Biochemist: A lysine lies amid leucines and valines in this helical site on the flagella synthesis protein FlgN from Liquorilactobacillus.

The target sequence is: MQETEFQVQLKKFSRILKREKQFLIKDQAEELLALVAQKEQFVPLLQNYEGEISADTRQLLRQIKVQQVENTLLTQQAIGYQKMLMAAVKANLKNPAGTYSKNAEVFDTQRTAMIDREV

The starting minibinder, 86 residues long, is: SKKIKEILKKAIEKYEKSKTVEDPDDQDDLAEEVIDLTDEAFDFFKNNKEIEDNLEYIIIYLIIFSLLFIALLILLFLFKKRKAAQ

Backbone model:
Amino acid sequence: MQETEFQVQLKKFSRILKREKQFLIKDQAEELLALVAQKEQFVPLLQNYEGEISADTRQLLRQIKVQQVENTLLTQQAIGYQKMLMAAVKANLKNPAGTYSKNAEVFDTQRTAMIDREV
Amino acid sequence: SKKIKEILKKAIEKYEKSKTVEDPDDQDDLAEEVIDLTDEAFDFFKNNKEIEDNLEYIIIYLIIFSLLFIALLILLFLFKKRKAAQ
Repeated sequence: MQETEFQVQLKKFSRILKREKQFLIKDQAEELLALVAQKEQFVPLLQNYEGEISADTRQLLRQIKVQQVENTLLTQQAIGYQKMLMAAVKANLKNPAGTYSKNAEVFDTQRTAMIDREV
Repeated sequence: SKKIKEILKKAIEKYEKSKTVEDPDDQDDLAEEVIDLTDEAFDFFKNNKEIEDNLEYIIIYLIIFSLLFIALLILLFLFKKRKAAQ
């Protein structure tokens, strides 16, 4: 693969990351999943490229790095939020006052702390 | 360094698990593991800022975070799929 072809692929990846950010902010999970297959193709591209890396290509890689950091943090926050919702649902189903559960115990502690802070 | 290769190996393992995990409790555990590994990777690169402009580390950074991020997206979809089912 020549460097100019690599640059075309990097610009495609940058566009995918920008669309991904929009889907993360708007909570569009099906659209995000459609992007996964395109992102998977980028991994072997990075692993196998052995050509020249010009200043322009290096700048593209840095821009992609910045966007990837942002998207990774957004996705981590989305996962953390979903885990909290699932733990809250599970705790409510199991009646945390009388049932031992790792999630129920953690949730009860957090709920008490939030009540003290708010009230 | 040896640490970055360990993080890459773990990222590959978590990515491969994310593609096959079906049990909801295993999905929850895997999500925790991937989030923890992502934080470990961020901490490694934060503590090694002097290598930030090194091309080899930029490429390895992108590979690690692409794998972890794909795993996180798959798991996010699986969580939303479970919510839609019940």

How do they meet?

Structural biologist: All structures and binding outcomes here are computed, and none is measured. The binder lays its long, mostly hydrophobic fourth helix along the target's helices, with further contacts from its other three.

Biochemist: Does p.Ser66Phe tend to improve or spoil binding?

Structural biologist: It tends to spoil predicted binding. The binder's Ser66, in helix 4, hydrogen-bonds to target Gln68. Phenylalanine loses that bond and only grazes target Val36 and Glu40. The pose shifts, and binder Tyr15 and Lys19 let go of Glu40, suggesting the ring doesn't fit.

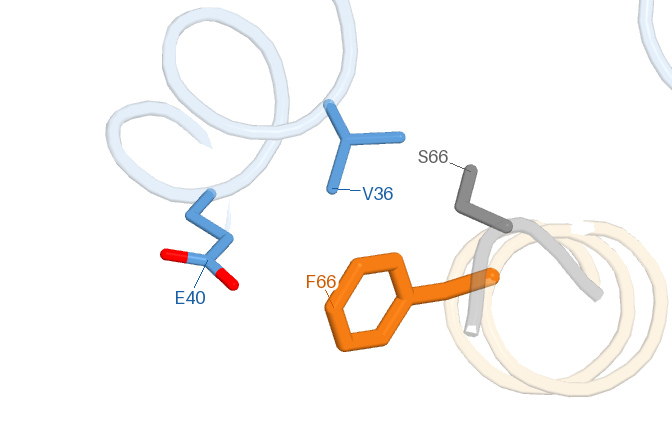
The p.Ser66Phe edit near target Val36 and Glu40, old binder overlaid on the new pose, with the old side chain gray, the new orange and target residues blue. These views use one predicted model apiece and draw its polar contacts as dashes; the description keeps to bonds found in a majority of the models.

Biochemist: Would p.Glu32Tyr/p.Tyr61Gly bind better or worse than the start?

Structural biologist: Worse, by prediction. In binder helix 2, Tyr32 still touches target Lys83 but lacks glutamate's salt bridge. In helix 4, Gly61 gives up tyrosine's contacts with target Lys65 and Val69, and glycine generally destabilizes helices. Either edit could be responsible.

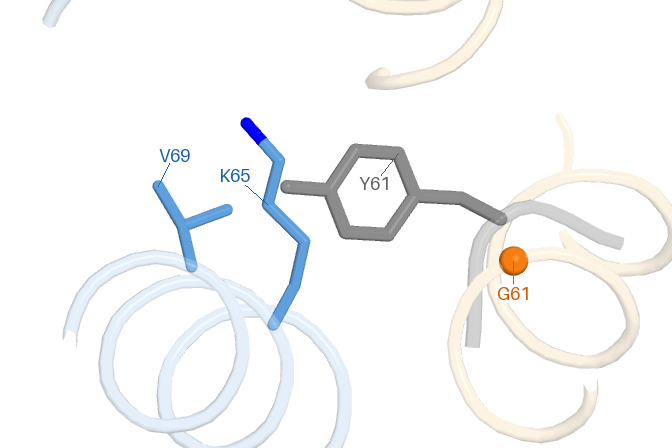
The p.Tyr61Gly edit with target Lys65 and Val69.

Biochemist: Does the binder bind better with p.Phe69Gln?

Structural biologist: Yes, far better in the model, making this the best design so far. Midway along binder helix 4, Phe69 lies against target Glu20, Leu24, Lys39, Asn71 and Thr75, a mostly polar group. Glutamine hydrogen-bonds to target Thr72, Thr75 and the backbone of Asn71. It probably satisfies polar groups that the ring merely covers.

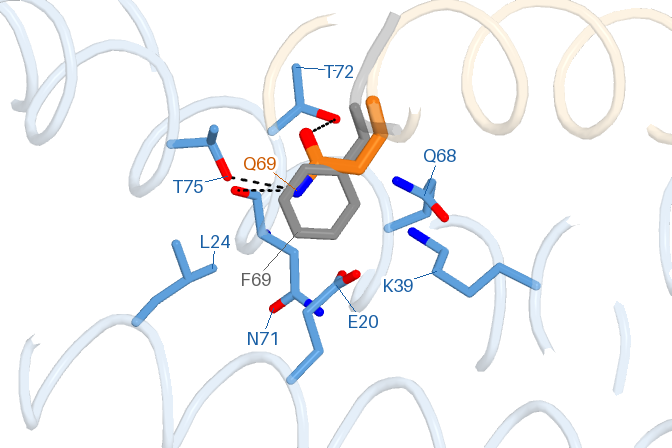
The p.Phe69Gln edit among target Glu20, Lys39, Asn71, Thr72 and Thr75.

Biochemist: With Gln69 carried forward, give me a call on p.Asp39Phe/p.Ser66Asp: keep, cut, or indifferent?

Structural biologist: Cut; predicted binding worsens greatly. Binder position 39, in helix 2, only brushes target Gln76 either way. Binder Asp66 replaces serine's faint contacts with a salt bridge to target Lys39, but sits near the negatively charged target Glu20. The pose shifts and helix 1 releases target Glu40. Repulsion is a plausible cause, though the edits aren't separated.

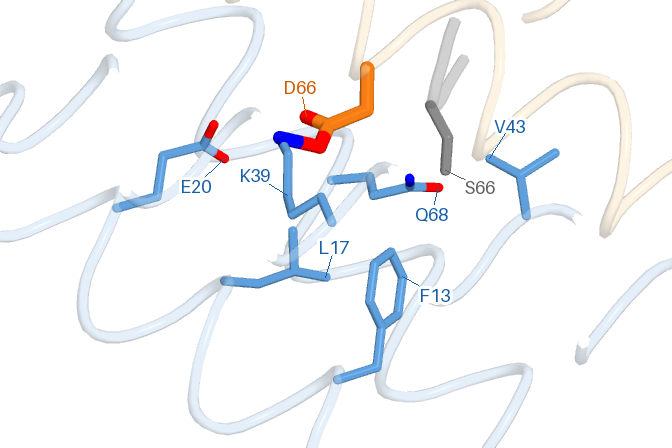
The p.Ser66Asp edit with target Phe13, Glu20, Lys39, Val43 and Gln68.

Biochemist: Is p.Phe79Thr likely to improve binding or spoil it?

Structural biologist: It seems to do neither in the prediction, so phenylalanine stays. Late in binder helix 4, Phe79 rests on target Ile79 and Lys83, whereas threonine meets target Gln82. New contacts elsewhere, with target Glu30 and Met86, may compensate.

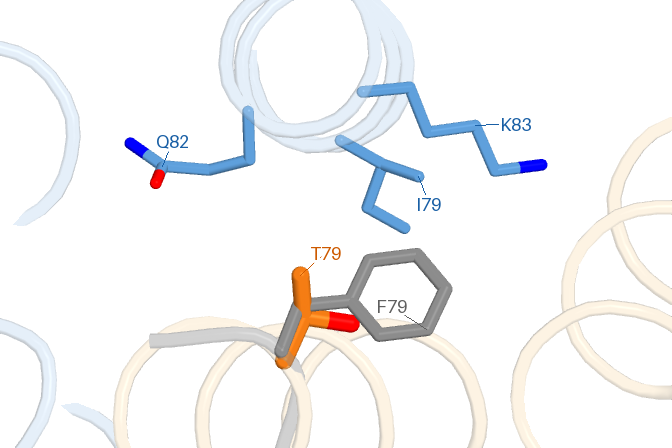
The p.Phe79Thr edit with target Ile79, Gln82 and Lys83.

Biochemist: Would p.Phe77Asp bind better or worse than the best design so far?

Structural biologist: Far worse, as modelled. Phe77, in binder helix 4, covers target Ala29 and Leu33. Aspartate finds no lasting partner, and the binder adopts a different pose. A charge presumably suits this nonpolar patch poorly.

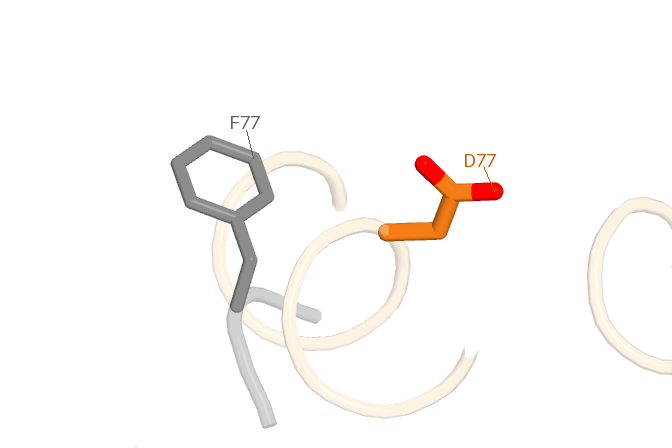
The p.Phe77Asp edit, with the old binder overlaid on the new pose.

Biochemist: Is binding better with p.Ile58Phe?

Structural biologist: Yes, predicted binding is better, and the edit is carried forward. Early in binder helix 4, Ile58 scarcely reaches target Leu61 and Arg62. Phenylalanine lies against both, and against target Lys65. The larger ring probably makes use of the hydrocarbon stems of those charged side chains. Binder Glu52 also gains a salt bridge to Arg62.

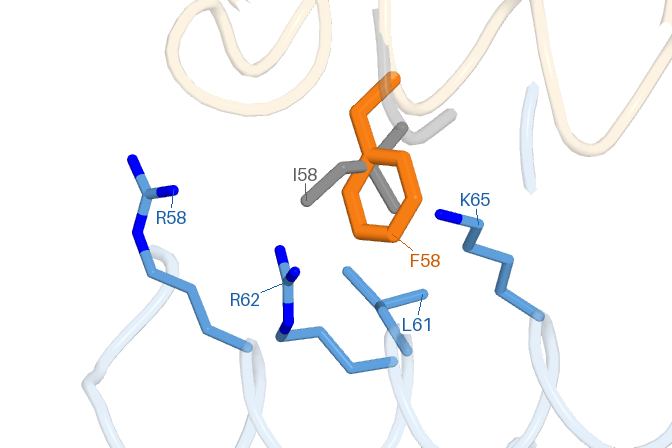
The p.Ile58Phe edit with target Arg58, Leu61, Arg62 and Lys65.

Biochemist: What about p.Leu72Phe: keep, cut, or indifferent?

Structural biologist: Cut; computed binding worsens. Leu72, in binder helix 4, sits against target Ile79. Phenylalanine adds target Leu32 and Ala78, but binder Ile35 loses target Gln76 and binder Glu52 loses target Lys65. Extra bulk here may disturb the fit elsewhere.

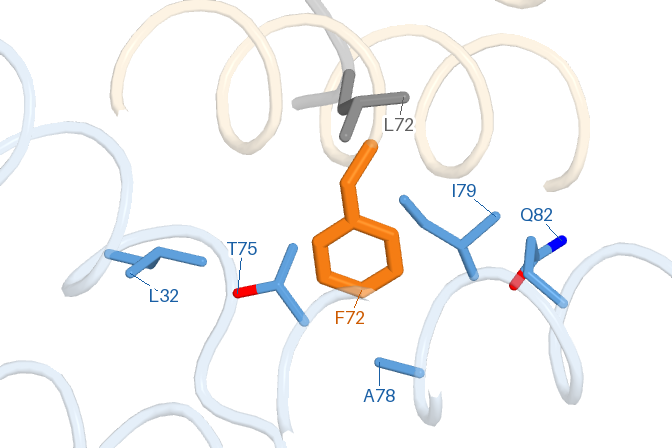
The p.Leu72Phe edit near target Leu32, Ala78 and Ile79, old binder overlaid on the new pose.

Biochemist: Could you tell me whether p.Gln69Glu tends to improve or spoil binding?

Structural biologist: Apparently neither, in the model, so Gln69 stays. The binder's glutamine now hydrogen-bonds to target Glu20, Thr72 and Thr75. Glutamate keeps the Thr75 bond and forms a salt bridge with target Lys39, but brings its charge close to Glu20. Attraction and repulsion may roughly cancel.

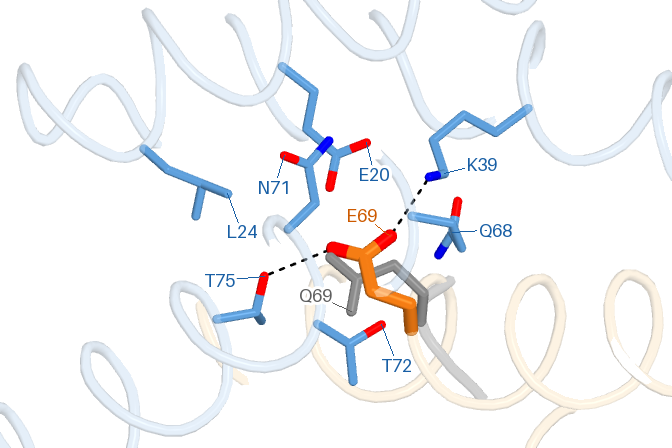
The p.Gln69Glu edit among target Glu20, Lys39, Thr72 and Thr75.

Biochemist: Would the p.Phe65Val/p.Lys83Val variant bind better or worse?

Structural biologist: Better, by prediction, and both edits join the best design so far. In binder helix 4, position 65 contacts target Gln68 with either side chain. Near the helix's end, Lys83 only skims target Gln82 and Leu85, while valine settles against target Leu85 and Met86. That hydrophobic match could explain the gain, but neither edit is tested alone.

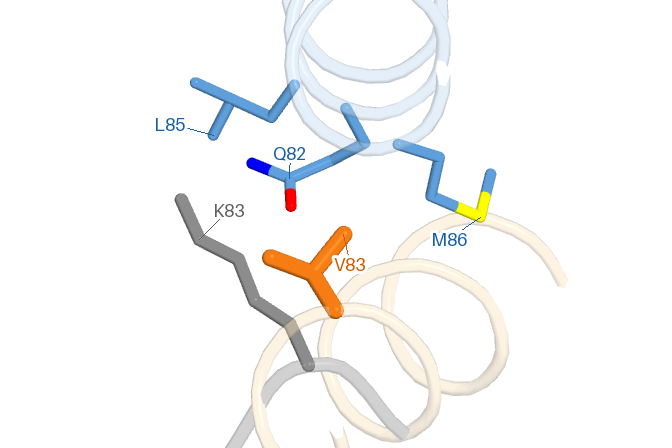
The p.Lys83Val edit with target Gln82, Leu85 and Met86.

Biochemist: Does it bind better with p.Ile74Gly?

Structural biologist: No, predicted binding is about the same, and isoleucine stays. Ile74, in binder helix 4, touches target Val36, while glycine makes no consistent contact. That contact seems dispensable, perhaps because binder Leu73 also covers Val36.

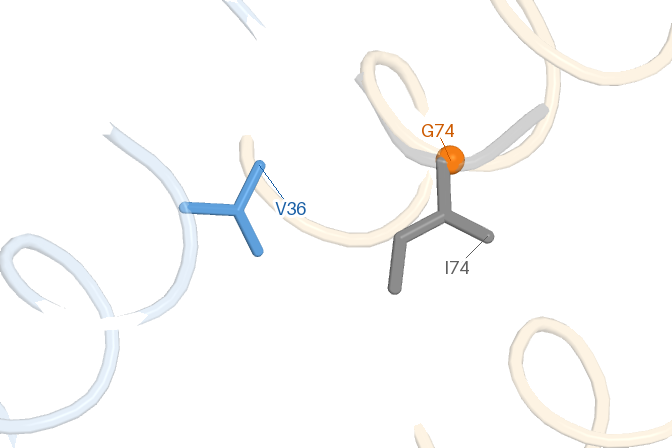
The p.Ile74Gly edit with target Val36.

Biochemist: Keep, cut, or indifferent on p.Glu52Tyr/p.Gln86Met?

Structural biologist: Indifferent; modelled binding is flat, so neither is adopted. In binder helix 3, Tyr52 retains the backbone hydrogen bond to target Arg58, loses target Arg62, and trades a salt bridge with target Lys65 for a hydrogen bond and packing. At the binder's tip, glutamine touches target Val89, and methionine adds target Met86 and Lys90. The wider contact brings no evident net benefit.

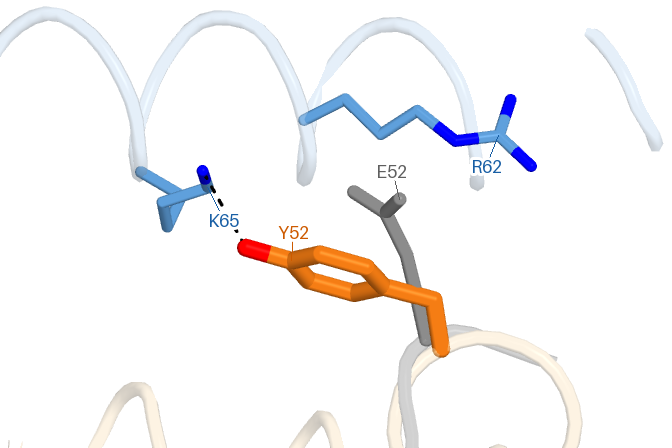
The p.Glu52Tyr edit with target Arg62 and Lys65.

Biochemist: Does p.Asp53Phe/p.Arg82Asp tend to help or harm binding?

Structural biologist: It tends to harm it, the prediction says. Asp53, in binder helix 3, lightly touches target Arg58, while phenylalanine has no stable partner. In helix 4, Arg82 leans on target Met86, which the shorter aspartate hardly reaches. Binder Glu52 also loses its salt bridge to target Lys65. The cost can't be assigned to either edit.

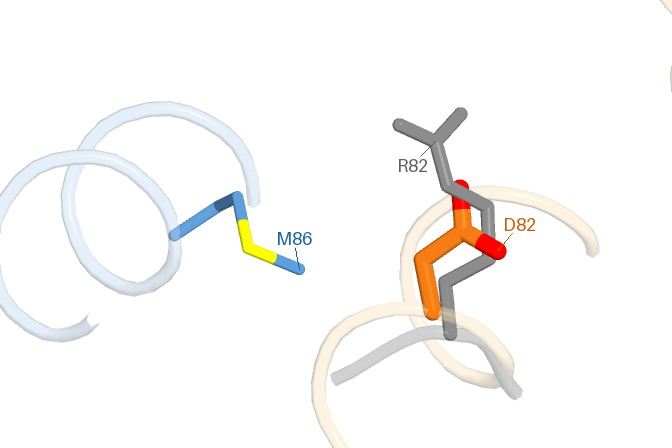
The p.Arg82Asp edit with target Met86.

Biochemist: Would p.Leu72His bind better or worse than the best design so far?

Structural biologist: Far worse, as computed. The binder's leucine contacts target Thr75 and Ile79, whereas histidine meets target Ala78 and Ile79 in a different pose. Both rings tried here fare worse, which suggests that leucine's shape matters, and histidine's polarity may add to the penalty.

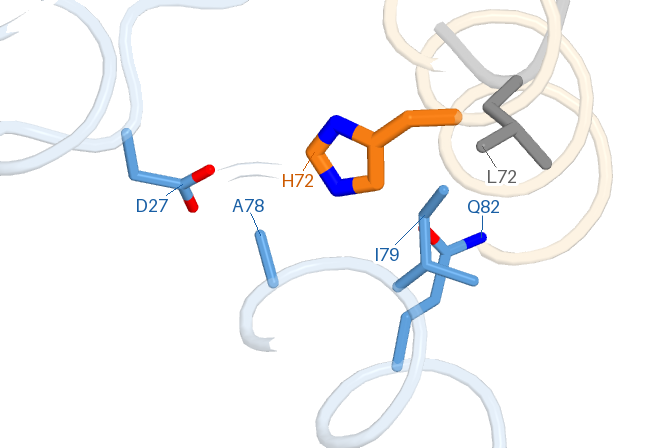
The p.Leu72His edit near target Asp27, Ala78, Ile79 and Gln82, old binder overlaid on the new pose.

Biochemist: Does p.Leu73Asn/p.Phe79Gln make it bind better?

Structural biologist: No, predicted binding is worse. In binder helix 4, Asn73 gives up leucine's contact with target Val36, instead touching target Leu33 and hydrogen-bonding to the backbone of target Ala29. Binder Phe79 lies against target Ile79, Gln82, Lys83 and Met86, while glutamine makes only glancing contacts. The pose shifts and helix 1 loses target Glu40. Since threonine is tolerated at binder position 79, I suspect Asn73, but no variant isolates it.

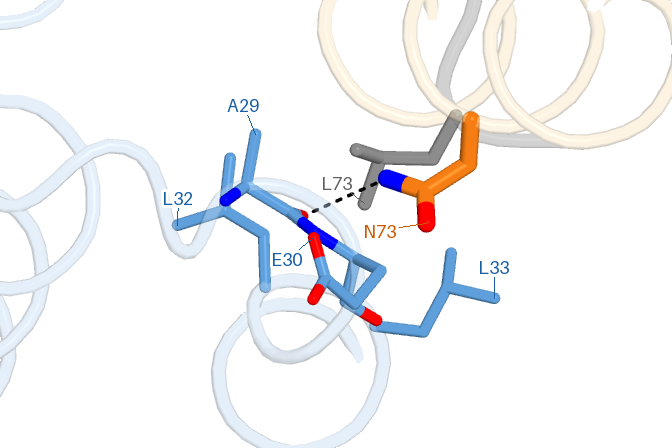
The p.Leu73Asn edit near target Ala29, Glu30, Leu32 and Leu33, old binder overlaid on the new pose.

Biochemist: Give me a call on p.Leu55Trp/p.Gln86Met: keep, cut, or indifferent?

Structural biologist: Indifferent; expected binding is flat, and neither is kept. At the start of binder helix 4, Leu55 touches target Ile53, and tryptophan adds target Arg58, Leu61 and Arg62. The terminal methionine again reaches beyond target Val89 to Met86 and Lys90, while binder Glu52 loses Arg62. The contacts don't explain why nothing is gained.

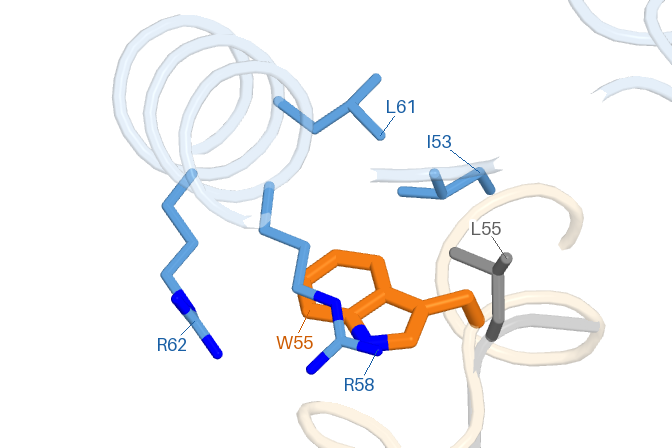
The p.Leu55Trp edit with target Ile53, Arg58, Leu61 and Arg62.

Biochemist: Which design is best overall?

Structural biologist: The one carrying p.Ile58Phe/p.Phe65Val/p.Phe69Gln/p.Lys83Val. It is predicted to bind far better than the start, and its interface is modelled with confidence.

Its sequence is: SKKIKEILKKAIEKYEKSKTVEDPDDQDDLAEEVIDLTDEAFDFFKNNKEIEDNLEYFIIYLIIVSLLQIALLILLFLFKKRVAAQ

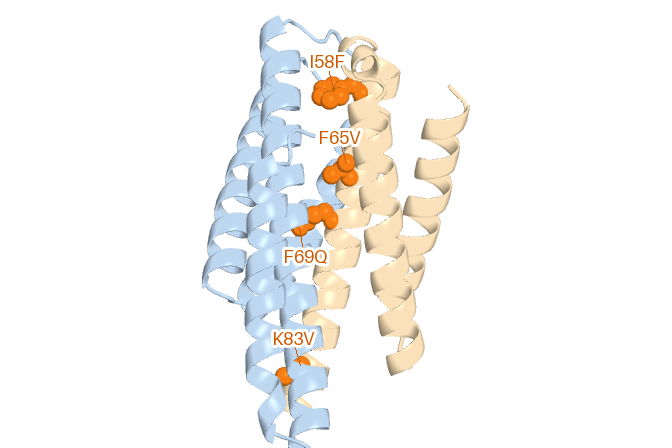
The whole final complex, target pale blue and binder pale orange, with side chains that differ from the start as orange spheres.

Biochemist: So what does this target want from a binder?

Structural biologist: The predictions favor a long hydrophobic helix with a polar center. There, binder Gln69 hydrogen-bonds to target Glu20, Lys39 and Thr75, with glutamate doing about as well, and the small binder Ser66 bonds to target Gln68. On either side they favor nonpolar binder residues: Phe58 against target Leu61, Arg62 and Lys65, Leu72 against target Ile79, and Phe77 against target Leu33. Paired edits lend less certain support to binder Leu73, and to Val65 together with Val83. Binder Tyr15 and Lys19 hold target Glu40, a link lost in several poorer variants.

The predictions argue against a bulky side chain or, probably, an acid at binder position 66, phenylalanine at 69, rings at 72 and aspartate at 77. Positions 74 and 79 tolerate smaller residues, while larger ones at 52, 55 and 86, in the pairs tried, bring no predicted gain.